# Shaping a minibinder against FliW

A phenylalanine on a strand of the flagellar assembly factor FliW, from Candidatus Marinimicrobia, offers its ring to a binder amid tyrosine, leucine and methionine side chains. Here a 74-residue minibinder covers that patch. All structures and binding effects below are computed predictions, not measurements.

Target: MNKPAMNPGTASEKRPQFRFDEDKGIALEFPLGIPGFEDLHNFHLYELLDYPRFAFLVADEERQVAMLLLDPQVLAQHDAIKIPGEKLTQVSLAKDDEICTFLVLRLNHQLGRLTANLRAPIVVSTRLRTGHQIILDDDSLPISYALMEDDTSGKVNANNENVRSIDVLKQSSPNASTGGR

Starting binder: MSARVSSVEVESSDDELDFTVRLTDGNTYEFSYDKDDGLIGVFFLPVEPGKPLIVIIIPNDDGTYSYRFFRFPD

That phenylalanine, target F54, meets binder F44, I54 and F72. Nearby, the binder's sixth strand forms backbone hydrogen bonds along target E149 to V156. Each round is compared with the reference, the best design so far.

## The rim of the interface

Round 1 tries L39I, and predicted binding is essentially unchanged. The loop leucine only grazes target Q64, and isoleucine finds no lasting partner. The binder shifts and loses contacts, including the salt bridge from its R68 to target D150, at no evident cost. The starting design remains the reference.

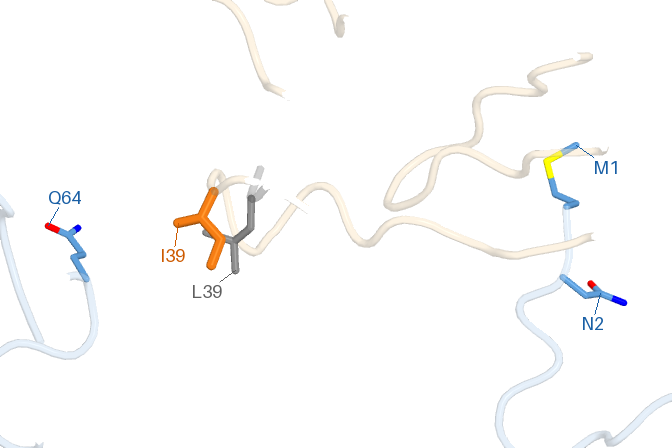
L39I, with the old side chain in gray, the new in orange, and target M1, N2 and Q64 in blue. The close-ups each come from a single predicted structure, whose polar contacts are dashed; only those that persist from model to model count as bonds in the text.

In round 2, S12R is expected neither to help nor to hurt. Serine, on the first strand, brushes target N157 and E161, while arginine hydrogen-bonds to the N157 backbone in a shifted pose. Such a bond may merely replace one to water, and the substitution is not kept.

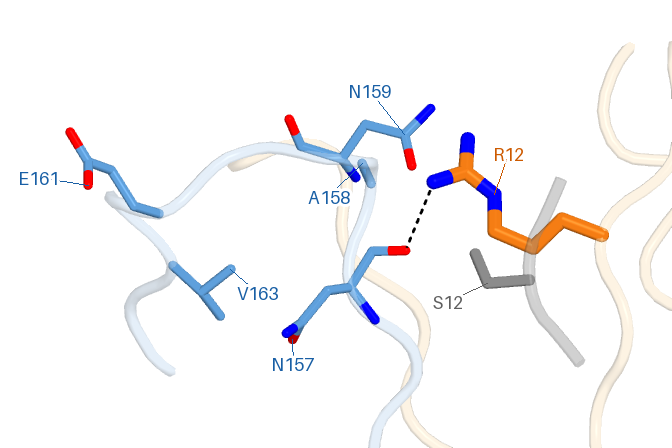
S12R beside target N157, A158, N159, E161 and V163.

Round 3 brings S12D+S32Y, whose predicted effect is neutral. Binder D12 rests against target V156. On the third strand, where serine had no stable contact, Y32 pairs its backbone with target R15 and Q17 and lies against R15 and P16. The added contacts bring no clear advantage, so the reference stands.

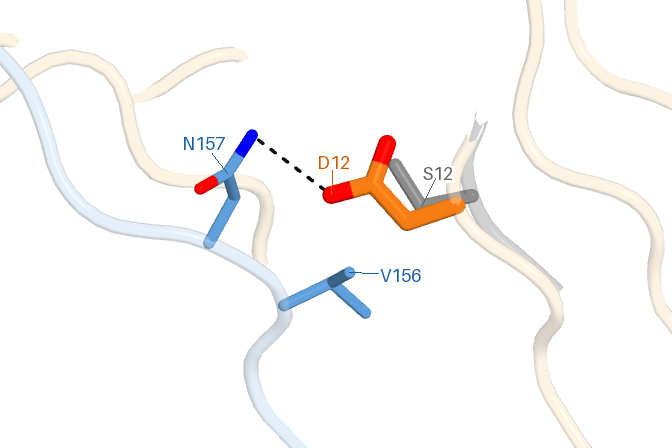
S12D near target V156 and N157, with the old binder overlaid on the new pose.

With D37E+F72M, round 4 gives a comparable predicted binder, which is set aside. Loop position 37 loses a faint contact with target M1. Methionine at 72 keeps target F54 and L147 and trades M148 for target L70 and V74, suggesting that this patch accepts more than one hydrophobic shape.

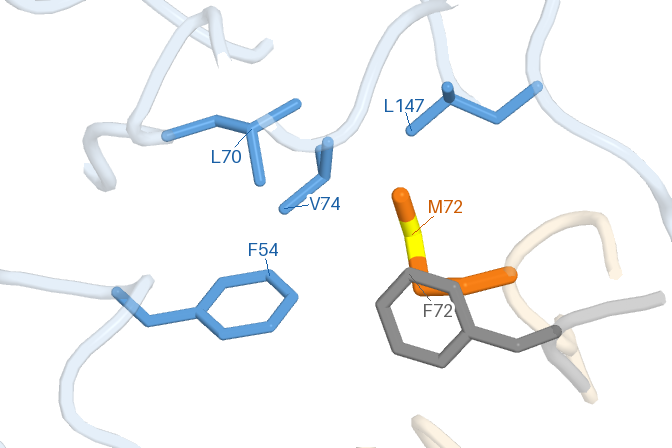
F72M among target F54, L70, V74 and L147, with the old binder overlaid on the new pose.

## The hydrophobic face and flanking loops

Round 5's R4K+L53P is predicted to destabilize the complex and is dropped. In the reference, binder R4 forms a salt bridge with target E149, and binder L53 scarcely reaches target D151. The variant cannot be placed reliably, so its contacts are unknown. Proline lacks a backbone NH and may disrupt the fifth strand, though neither substitution is tested alone.

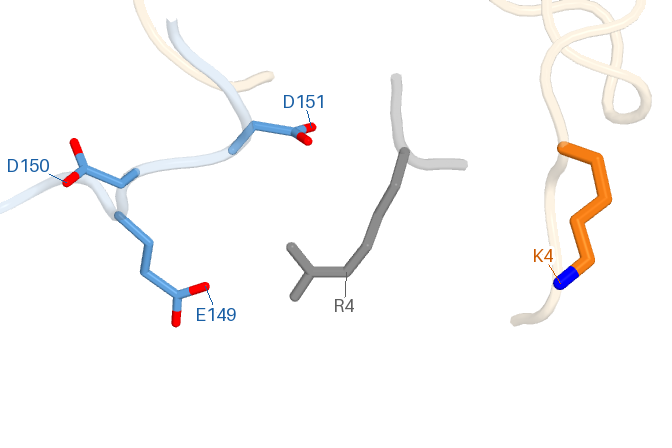
R4K near target E149, D150 and D151, with the variant overlaid on the earlier pose.

In round 6, F44M+I54Y is a poorer predicted binder and is discarded. Binder F44, on the fourth strand, nestles among target F18, L48, Y51, F54 and L68, while binder I54 meets target F54 and M148. No dependable arrangement emerges for the variant. Losing a broad ring at one position or crowding the other could each be responsible.

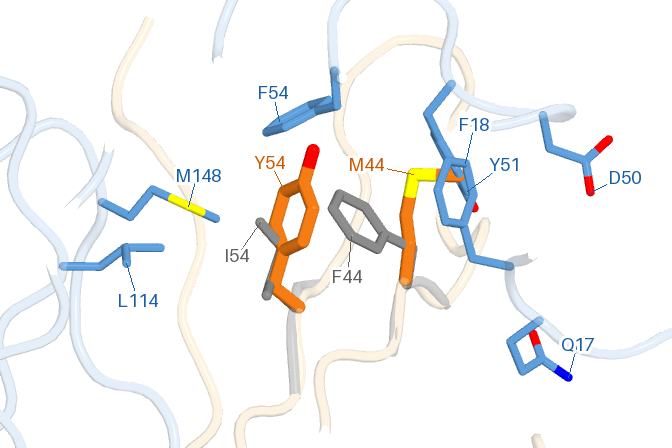
F44M+I54Y near target F18, Y51, F54, L114 and M148, with the variant overlaid on the earlier pose.

Round 7 tests P52M, which is predicted to impair binding. The loop proline lies against target Y51, whereas the methionine variant's position is uncertain. Proline often stacks well on aromatic rings and also stiffens loops, and either role could matter here. It stays.

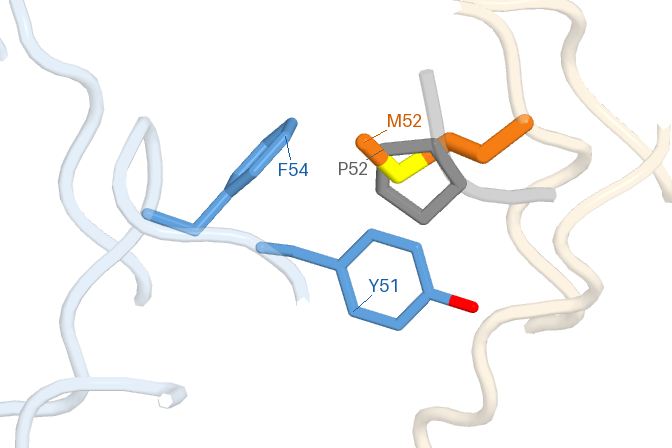
P52M beside target Y51 and F54.

V42I, in round 8, leaves predicted stability about level and is not adopted. This fourth-strand side chain moves from target F56 to target P16 as the binder shifts. Binder I40 gains a backbone hydrogen bond with target Q17, while binder V5 loses one to target D151, perhaps an even trade.

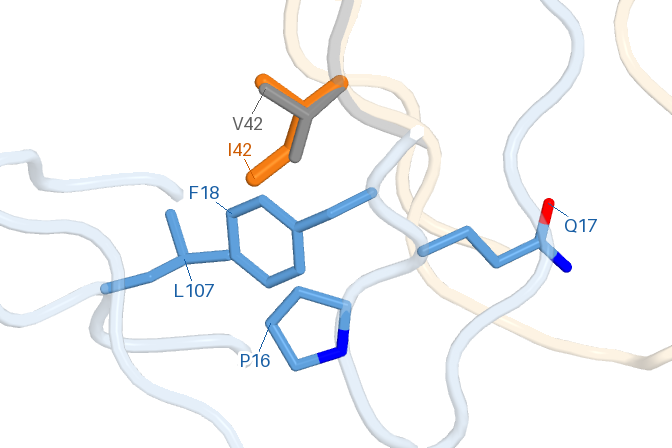
V42I near target P16, Q17, F18 and L107, with the old binder overlaid on the new pose.

For I54R in round 9, the predicted effect is negative. The fifth-strand isoleucine sits against target F54 and M148, and with arginine the complex has no well-defined geometry. Burying a charge among these nonpolar groups is probably costly, so isoleucine remains.

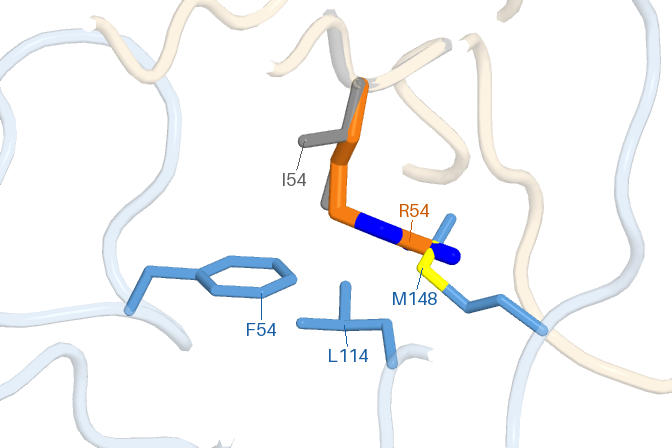
I54R near target F54, L114 and M148, with the variant overlaid on the earlier pose.

## The sixth strand and its surroundings

Round 10 introduces S12V+F70L, which is predicted to improve binding. Binder V12 settles against target A158, where serine only skimmed nearby residues. At binder position 70, leucine keeps target M148 and D150 but gives up the ring's contacts with L107, G112, R113 and L114 as the pose shifts. The gain could reflect valine's packing or an easier fit for leucine. Both enter the reference.

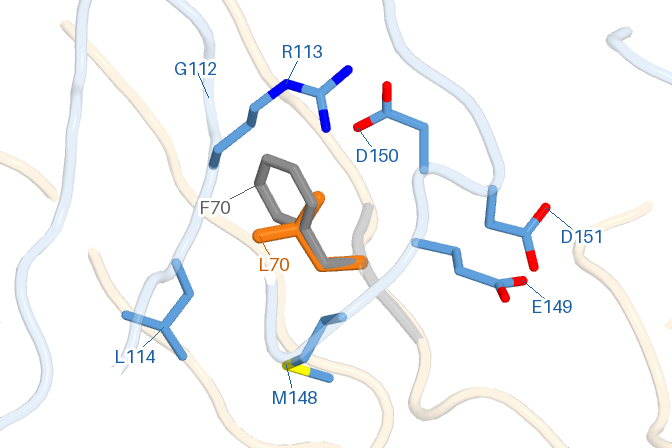
F70L near target G112, R113, L114, M148 and D150, with the old binder overlaid on the new pose.

In round 11, R4E+I56L is expected to hurt and is rejected. Binder R4 now lightly touches target D150 and D151, and binder I56 leans on target L107. The variant has no trustworthy placement. Glutamate may be repelled by the aspartates, or leucine may suit the strand less well than beta-branched isoleucine.

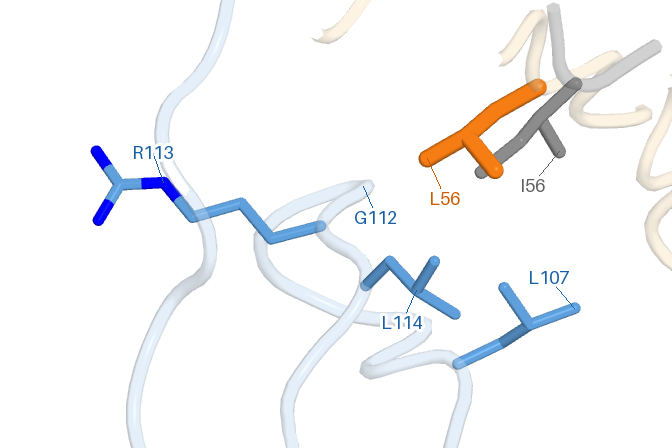
I56L beside target L107, G112, R113 and L114.

Round 12's F72W is predicted to stabilize the complex and is carried forward. Tryptophan in this terminal loop retains target F54, L147 and M148 and also reaches V74, on a helix. As the pose adjusts, binder F44 regains target L68. This lone substitution earns the credit, plausibly because the larger ring fills the hydrophobic patch more fully.

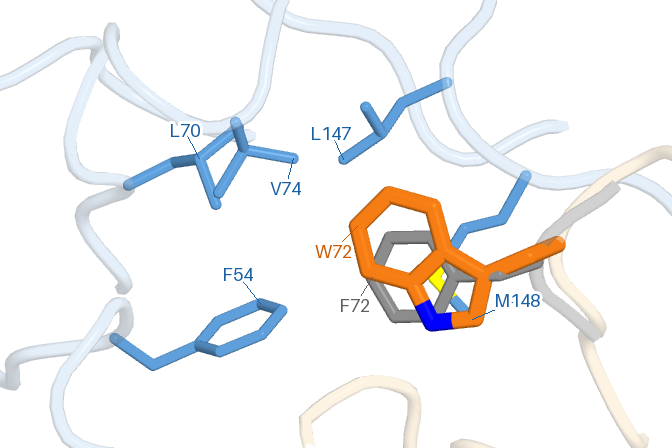
F72W among target F54, L70, V74, L147 and M148.

T64S+R71F, in round 13, makes a far poorer predicted binder, and the reference holds. Binder T64 contacts target K155 and N157. Binder R71 lies against target D151 and holds target E149 through both a backbone hydrogen bond and a salt bridge. The variant's contacts cannot be read with confidence. Removing a positive charge beside this acidic stretch is a likely cause, but losing threonine's methyl group may contribute.

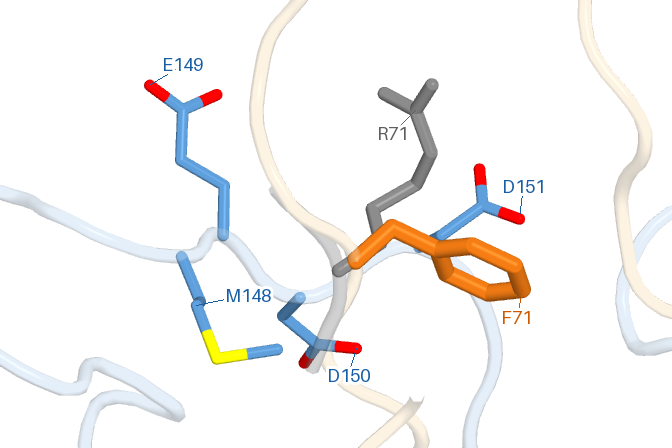
R71F beside target M148, E149, D150 and D151.

Round 14 tries R4F+R68H, and the predicted effect is strongly positive. Binder F4 rests on target D151, which arginine hardly reached. Binder H68 replaces the salt bridge to target D150 with a hydrogen bond, keeps target S153, and packs against target L107 and H109 instead of G112. Meanwhile, the salt bridge from binder R71 moves from target E149 to D151. Closer packing may outweigh the lost charges, although the two contributions cannot be separated. This variant becomes the reference.

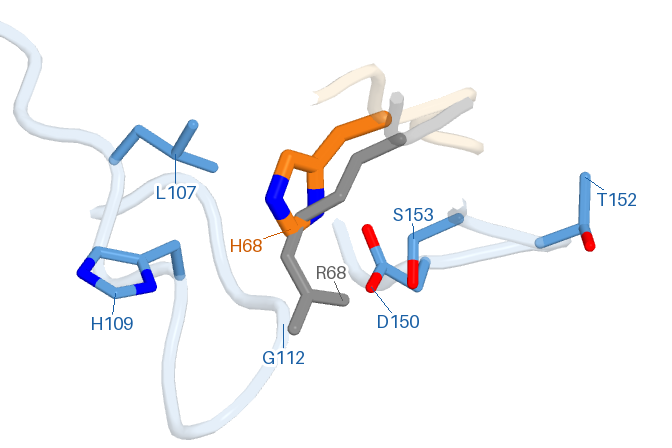
R68H among target L107, H109, G112, D150 and S153.

In round 15, V10I+I56Y is expected to help, and both substitutions are kept. Binder I10 maintains valine's contact with target V156 and adds a backbone hydrogen bond with target R164. Binder Y56 keeps target L107 and extends to L114, while binder Y67 loses target V156. Better strand pairing, wider hydrophobic coverage or both may explain the gain.

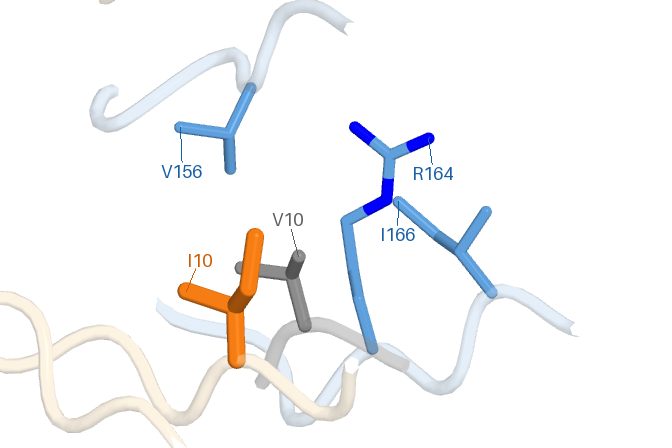
V10I beside target V156, R164 and I166.

## The interface as a whole

The best design carries R4F+V10I+S12V+I56Y+R68H+F70L+F72W. It is a far better predicted binder than the start, with a confidently modelled interface.

Final binder: MSAFVSSVEIEVSDDELDFTVRLTDGNTYEFSYDKDDGLIGVFFLPVEPGKPLIVYIIPNDDGTYSYHFLRWPD

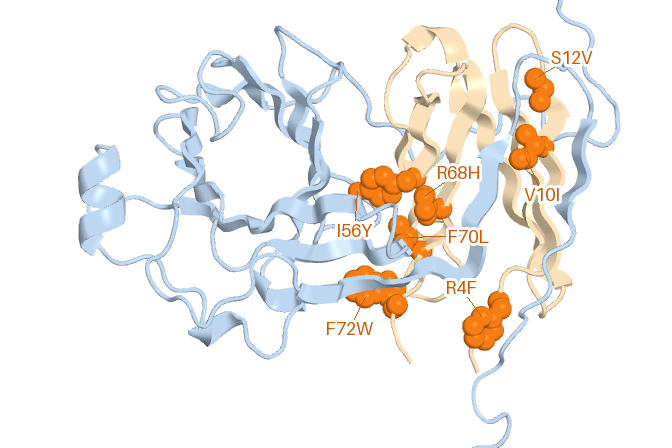
The final complex, with the target in pale blue, the binder in pale orange, and side chains that differ from the start as orange spheres.

The predictions favor a hydrophobic cover over target Y51, F54 and M148, supplied by binder F44, P52, I54 and a large aromatic residue at 72, where tryptophan fares best of those tried. Backbone pairing carries much of the rest: the binder's sixth strand follows target E149 to V156, and its first strand follows target R164 to V168.

Along the target's acidic stretch, the favored design keeps binder R71 and adds F4 and H68, so positive charge appears unnecessary at some positions there. Binder Y56 and L70 both cover target L107 and L114 in the final model, while branched nonpolar residues at binder 10 and 12 meet target V156 and A158. These preferences come from paired substitutions and are individually less certain.

The predictions disfavor arginine at binder position 54 and methionine in place of binder P52. More tentatively, they argue against proline within the fifth strand, glutamate at 4 beside the target's aspartates, and giving up the ring of binder F44 or the charge of binder R71.